Mutating a minibinder against a peptidoglycan binding-like domain-containing protein

The target was a peptidoglycan binding-like domain-containing protein from Entotheonella.

Target sequence: MSPISKKVFGASLIVAGIAGFSGCASKDADILSLERQLAAKQARIEELETLKADMQRVIDLKNADLERQRKGVMQAGHRRGMGYAAECYVRVLSPPTSKTDTKNITWHPVLCHTQTTPEIVRQIQRALKQARYYHAAVDGIYGPQTRRAVKSYQRAKGLAVGGLTFETLKSLGLKSHDQQVVAGTQ

Starting binder sequence: STDEELEALDEDLNQMPLTVDDIRPGIAYIEKLLSGELDADDPINRMIVDYLRSPVRFLLRRLGR

The two are predicted to dock like this:
């Protein structure tokens, strides 16, 4: 109900603004430009603050999950040494499937760097060599030649390209996501 | 040459496995962008922020937020 006198007030300001041309028009354009810059920077700050808050939430959720696992292990008497694995993921850009698809990012579970033992790499290299994608020594080193062979295999099989995804390990005939493969028990 | 450098960075980021422990240094990085110590409008920093947004959203869903 407050608005009618404010709207009449605003109409008066518009009429006055129209009456004052060159100098006022130039200052109004500069003010509008600065207001757009300010709004853009404010939006950027809000975006970054939201991302930071989300990052903190991820850490808090993981810490709570780890605390539950630690208590569960202690209650069950289960030996945990180096046995529980961090979950790792790789970002994959998928080809657009439609013209409205501006960017399609999917996340695929992979062996963590800490889980990529020379024994597991040798198993991957042997499988890639048998499939004729790897031509160097089976040396257990996840180097450039092994990475290229993995990518070539993934492209040929229509798999997500990049990283040692568990889907790739499964396709190579390795037990991809159970503790035997991830823990390097073979 | 600059386009080649950005493409090489993009490919390197796509090959880096992400874990929750990698998020902690990301908070410090975002704080530097907020304080102005790092230029939030720099194209490299914009690319890095864009790359961080998706995995953070994914991890929130994965962890049952």
């Amino acid at each position: 109900m407050s608005p009618i006198s404010k709207k009449v007030f605003g109409a008066s300001l518009i009429v006055a603004g129209i009456a004052g041309f060159s100098g006022c028009a130039s200052k109004d354009a500069d003010i509008l430009s600065l207001e757009r810059q300010l709004a853009a920077k404010q939006a950027r700050i809000e975006e970054l603050e939201t991302l930071k808050a989300d990052m903190q939430r991820v850490i808090d959720l993981k810490n709570a999950d780890l605390e539950r696992q630690r208590k569960g292990v202690m209650q069950a008497g289960h030996r945990r040494g180096m046995g529980y694995a961090a979950e790792c993921y790789v970002r994959v850009l998928s080809p657009p499937t439609s013209k409205t698809d501006t960017k399609n990012i999917t996340w695929h579970p992979v062996l963590c760097h800490t889980q990529t033992t020379p024994e597991i790499v040798r198993q991957i290299q042997r499988a890639l060599k048998q499939a004729r994608y790897y031509h160097a020594a089976v040396d257990g080193i996840y180097g450039p030649q092994t990475r290229r062979a993995v990518k070539s295999y993934q492209r040929a099989k229509g798999l997500a390209v990049g990283g040692l995804t568990f889907e790739t390990l499964k396709s190579l005939g390795l037990k991809s996501h159970d503790q035997q493969v991830v823990a390097g028990t073979q | 040459s600059t386009d080649e450098e950005l493409e090489a960075l993009d490919e390197d980021l796509n090959q880096m496995p992400l874990t929750v422990d990698d998020i902690r240094p990301g908070i410090a990085y975002i704080e530097k962008l907020l304080s102005g110590e790092l230029d939030a409008d720099d194209p490299i920093n914009r690319m890095i922020v864009d790359y961080l947004r998706s995995p953070v959203r994914f991890l929130l869903r994965r962890l049952g937020r």

All structures were computed, and the effect of each mutation was judged by comparing predicted interfaces rather than by measurement.

The first round introduced A8E and D10E into the starting binder, which served as the parent sequence, and the pair likely left complex formation unaffected. Both positions lay in the binder's first helix, where neither alanine nor glutamate at position 8 kept in contact with the target. D10 had formed a salt bridge with the target's R91, whereas the longer E10 only grazed the target's L93. The binder's L59 also lost contact with the target's Y89. Neither mutation was kept.

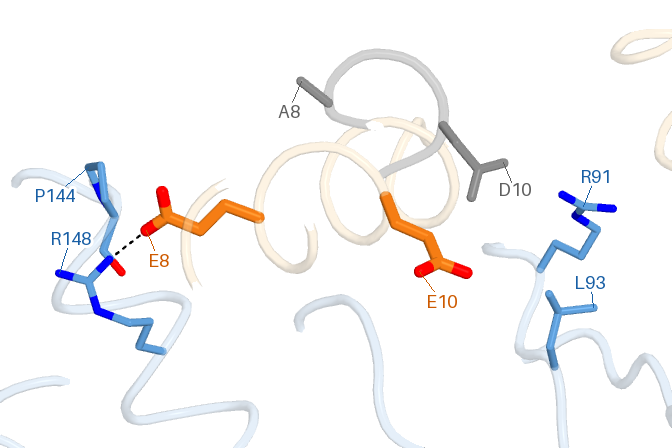
D10E and A8E near the target's R91 and L93, with old side chains in gray, new ones in orange and target residues in blue. These views use one predicted model apiece and draw its polar contacts as dashes; only those that persist from model to model count as bonds in the text.

Round two made one change to the binder's third helix, Y51F, and the predicted outcome for binding was no change. Y51 had rested against the target's R91, and F51, the same ring without its hydroxyl, made only slight contact there. The hydroxyl therefore seemed dispensable. The parent sequence stayed as it was.

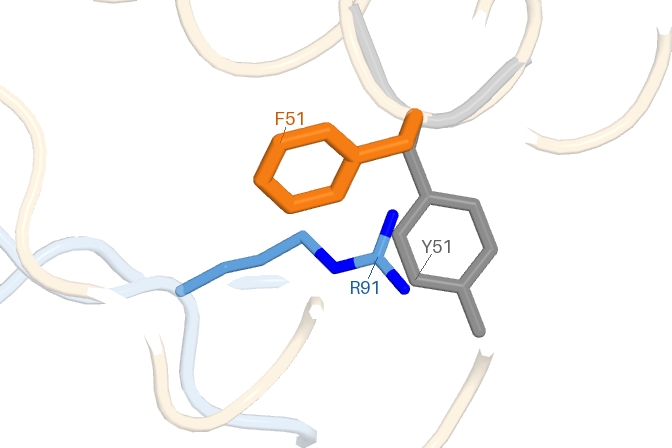
Y51F beside the target's R91.

As a variant of the parent sequence, A40P was predicted in round three to bind the target about equally well. In the loop before the binder's third helix, A40 had brushed the target's R44 and L48. Proline settled more fully against R44, so the loop appeared to tolerate its rigid ring without profiting from it. The mutation was not carried forward.

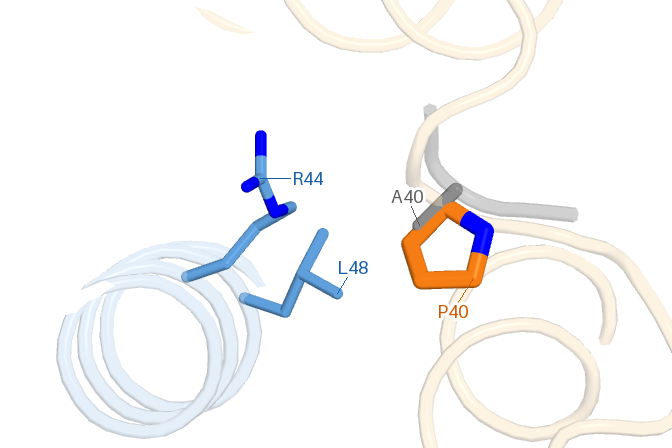
A40P with the target's R44 and L48.

The modelled interface after R62K, in round four, was plausibly as stable as before. Near the end of the binder's third helix, R62 had both lain against the target's Y89 and hydrogen bonded to it. Lysine kept the packing without the hydrogen bond, suggesting that a long, flexible, positive side chain was enough here. The parent sequence retained R62.

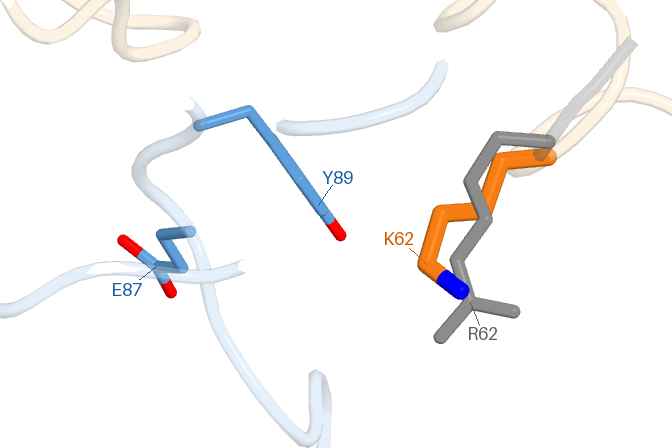
R62K with the target's E87 and Y89.

Round five tested D10E alone, and there was reason to expect that it made binding neither stronger nor weaker. The binder again lost its salt bridge to the target's R91, and E10 found no lasting partner. Together with the first round, this implied that the bridge contributed little, as often happens when water competes for charged groups. D10 stayed.

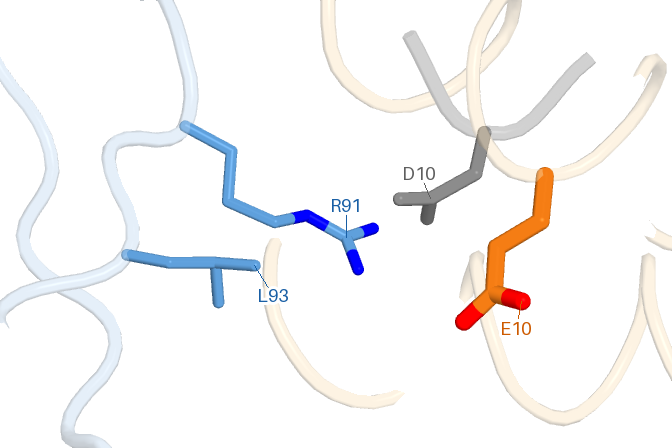
D10E with the target's R91 and L93.

Round six combined G26I and V49Y, which likely disfavored complex formation to a large degree. In the parent sequence, G26 of the second helix had lain just within reach of the target's M55, and V49 of the third helix had leaned on the target's L48. The variant could not be placed reliably on the target, so its contacts were unknown. Larger side chains may have crowded the interface or the binder's own core, but neither mutation could be blamed individually. Both were discarded.

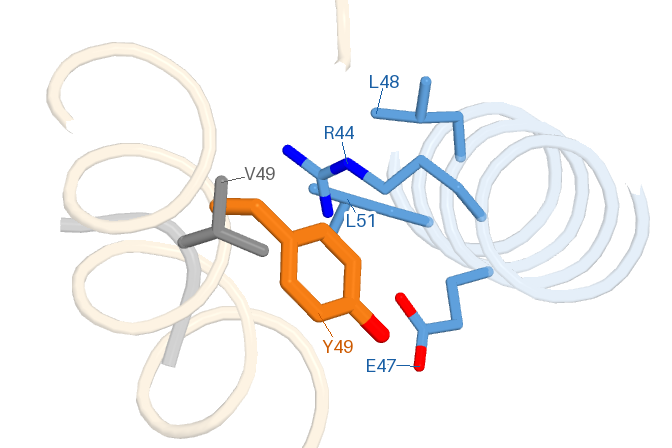
V49Y with the target's R44, E47, L48 and L51.

Two changes were made to the binder in round seven, I23M and Y51F, and the predicted outcome for binding was an improvement. I23, in the second helix, had contacted the target's M55 and I59. Methionine, unbranched and more flexible, kept both and also reached the target's V58. F51 lay against the target's R91 as tyrosine had, and the binder's I30 gained contact with the target's K52. Since Y51F alone had been neutral, fuller coverage of the hydrophobic patch by M23 was the likelier explanation, although I23M was never tested alone. This variant became the parent sequence.

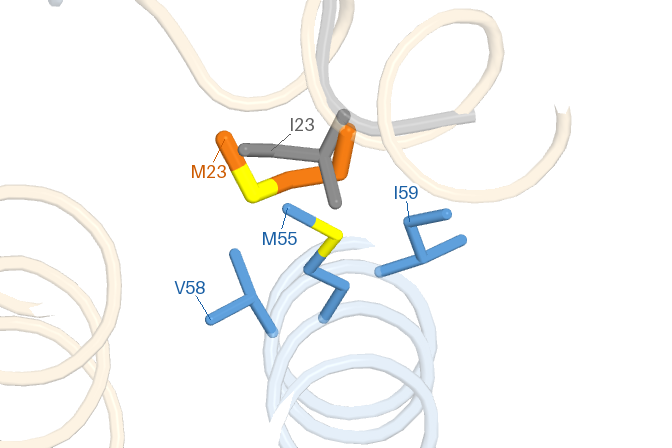
I23M against the target's M55, V58 and I59.

The round eight variant, carrying T19L and M23Y, was predicted to be a weaker binder than the parent sequence. T19, in the loop before the second helix, had hydrogen bonded to the backbone of the target's E87 and touched its C88. Leucine has no hydroxyl and kept neither contact. Y23 met the same target residues as M23, but the neighboring V20 and R24 lost contact with the target's V58 and I59, respectively. Either the missing hydrogen bond or the bulky ring could have been responsible, and both mutations were dropped.

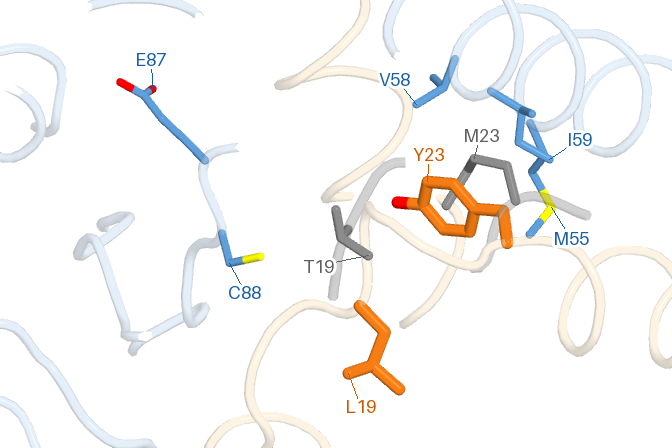
M23Y and T19L with the target's M55, V58, I59, E87 and C88.

After L18M and L60A in round nine, the modelled interface was plausibly more stable. Position 18, in the binder's first loop, kept its backbone hydrogen bond to the target's Y89, although methionine lacked leucine's contact with the target's W107 in this model. In the third helix, L60 had pressed against the target's D54, R57 and V58, while alanine only skimmed the target's R57, V58 and L61. These contacts did not explain the gain. Removing a greasy side chain from beside charged residues may have helped, but the mutations were not separated. Both entered the parent sequence.

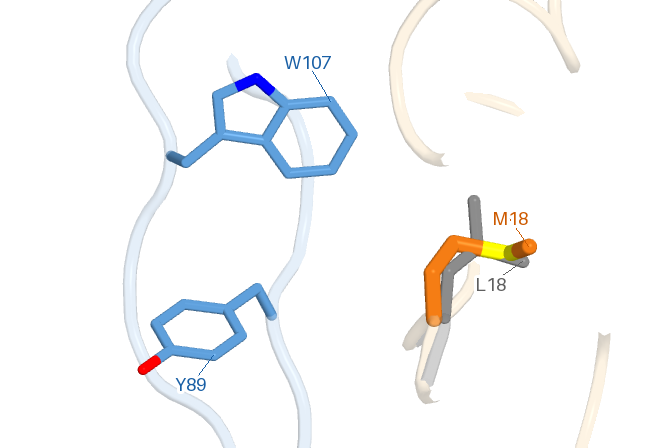
L18M with the target's Y89 and W107.

Round ten introduced E11Y, and there was reason to expect that it made binding weaker. In the parent sequence, E11 of the first helix had formed a salt bridge with the target's K151. Uncharged tyrosine could not replace that pairing and hardly reached the lysine. This single mutation suggested that the charge at position 11 mattered, in contrast to the dispensable bridge at position 10. E11 was retained.

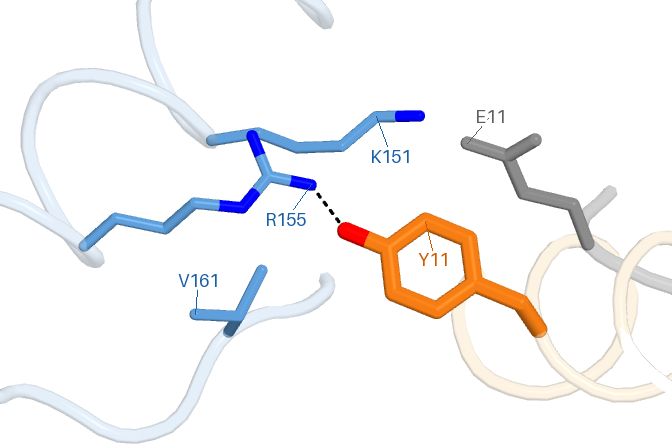
E11Y with the target's K151, R155 and V161.

In round eleven, T19S and S54D likely disfavored complex formation by a wide margin. Serine kept a hydroxyl at position 19 but lost threonine's hydrogen bond, only grazing the target's E87 and C88. In the third helix, S54 had lightly touched the target's R91, I105 and W107, and aspartate kept just a faint contact with R91, forming no salt bridge. The binder's V20 gained a backbone hydrogen bond to E87, but its D21 came near that same acidic residue, and its Q15, F51 and L52 lost contacts. Threonine's methyl group may have helped hold the loop, or the new charge may have been poorly accommodated. Neither mutation was kept.

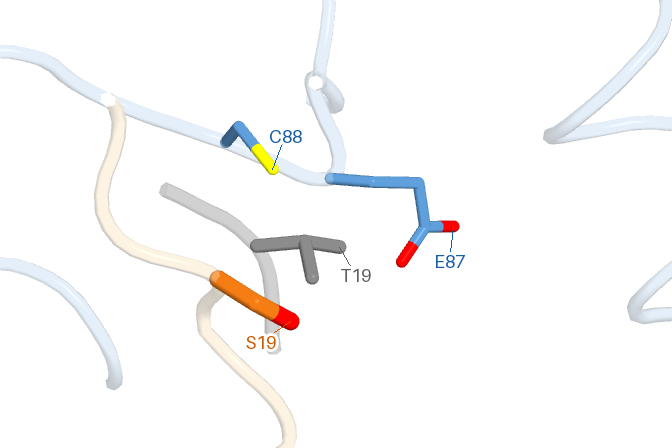
T19S near the target's E87 and C88, with the old binder laid onto the new pose.

Round twelve changed the binder with T19V and I27Y, and the predicted outcome for binding was a steep decline. Valine resembles threonine in shape but lacks its hydroxyl, and it made no lasting contact with the target. I27, in the second helix, had sat against the target's K52, M55 and Q56. The binder now adopted a different pose, with Y27 loosely touching the target's N63, E87, Y89 and W107. The ring may not have fitted the original site, though its effect could not be separated from that of T19V. The parent sequence was unchanged.

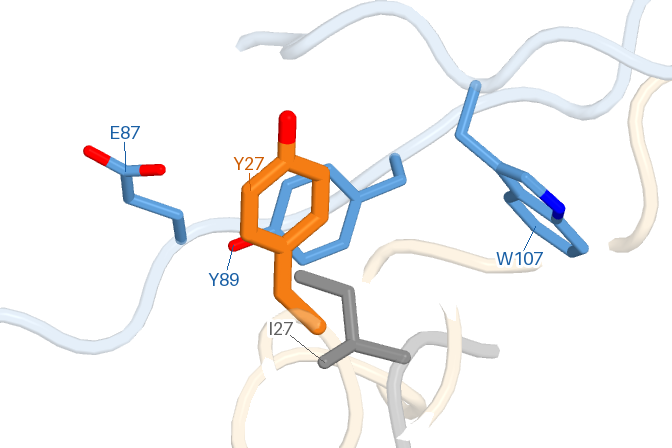
I27Y near the target's E87, Y89 and W107, with the old binder laid onto the new pose.

As a variant of the parent sequence, P55H was predicted in round thirteen to be a stronger binder. Both proline and histidine lay against the target's W107. Histidine offers an aromatic ring to the tryptophan and restores a backbone NH within the binder's third helix, either of which could have helped. Elsewhere, the binder's D10 gained a hydrogen bond involving the backbone with the target's R91, and its T19 moved against the target's E87, although D21 also approached that like charge. P55H joined the parent sequence.

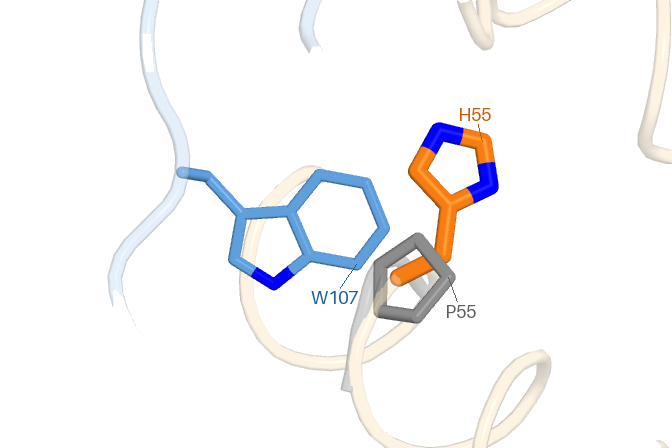
P55H against the target's W107.

The modelled interface after F51T and V56W, both in the third helix, was plausibly less stable in round fourteen. T51 kept phenylalanine's contacts with the target's R91 and W107 and added a hydrogen bond to R91. V56 had fitted against the target's L51, D54 and M55, whereas tryptophan gave up L51, reached V58 and hydrogen bonded to the backbone of D54. Some contacts appeared elsewhere, while the binder's N14, T19 and L59 lost packing. The new hydrogen bonds perhaps failed to offset a poorer fit, and both mutations were dropped.

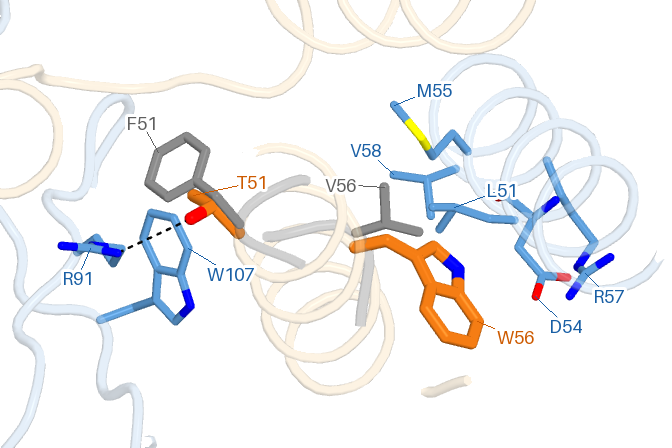
V56W and F51T with target residues including L51, D54, M55, V58, R91 and W107.

Round fifteen tested R46H, and there was reason to expect that binding became neither stronger nor weaker. R46, in the binder's third helix, had sat close to the target's similarly charged R44. Histidine replaced that pairing with packing and a hydrogen bond. The chemistry looked more favorable, but the contacts did not explain why no gain followed. The parent sequence kept R46.

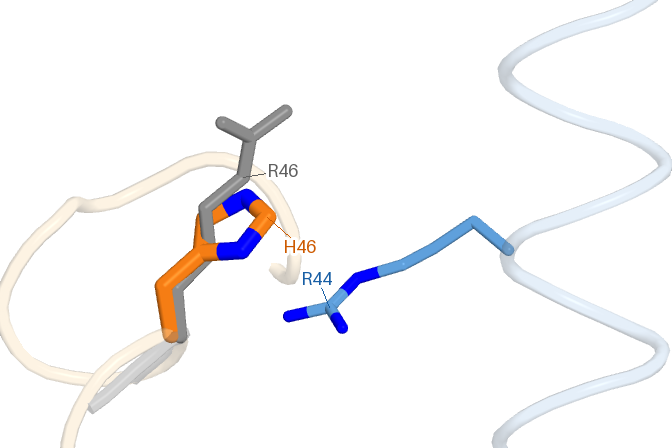
R46H beside the target's R44.

In round sixteen, A40Q and R62W likely disfavored complex formation strongly. Q40 kept the binder loop's backbone hydrogen bond to the target's R44 and added contact with its L48. W62 still lay against the target's Y89 but lost arginine's hydrogen bond. The binder's D10 and T19 also lost hydrogen bonds, and its M23 slipped away from the target's V58. Because R62K had shed the bond to Y89 without penalty, that loss alone was an unlikely cause. Tryptophan's bulk or lack of charge may have mattered, as may Q40. Neither mutation was kept.

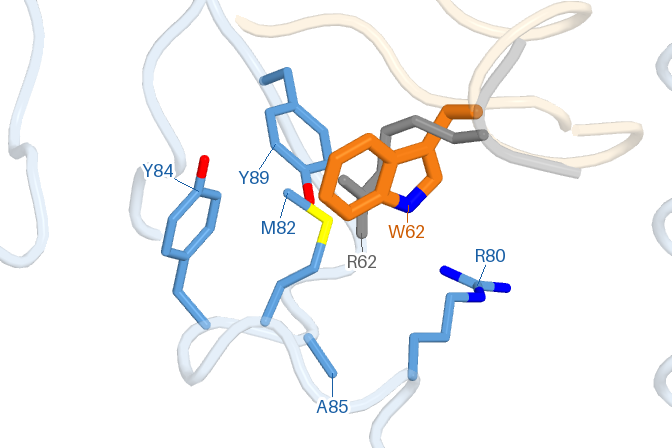
R62W with the target's R80, M82, Y84, A85 and Y89.

The best design was the parent sequence established in round thirteen, carrying L18M, I23M, Y51F, P55H and L60A. It was predicted to bind far better than the starting binder.

Final binder sequence: STDEELEALDEDLNQMPMTVDDMRPGIAYIEKLLSGELDADDPINRMIVDFLRSHVRFLARRLGR

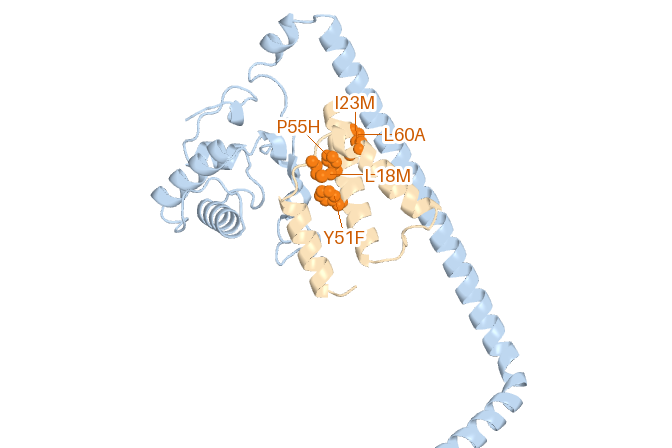
The final complex, with the target in pale blue, the binder in pale orange and side chains that differ from the start as orange spheres.

The predictions favored a binder that covered the target's helical stretch of L48, L51, M55, V58 and I59 with aliphatic side chains. Binder positions 20, 23, 27, 30, 33, 34, 49, 52, 56 and 59 supplied that surface, with flexible methionine preferred at 23. Variants with bulkier residues at 23, 26, 27, 49 or 56 all fared worse, although each carried a second mutation.

Along the target's strands, the favored arrangement was a backbone hydrogen bond from binder position 18 to Y89, with binder rings at 51, 55 and 58 around the target's R91, W107 and Y89. Histidine was preferred to proline at 55, arginine or lysine served at 62, and M18 and A60 were favored as a pair. Threonine at 19 bonded to the backbone of the target's E87, and every variant replacing it declined, again always with a second mutation. Among the charged contacts, the predictions supported keeping glutamate at 11 opposite the target's K151. They argued against trading these well-fitted contacts for extra bulk or for new hydrogen bonds alone.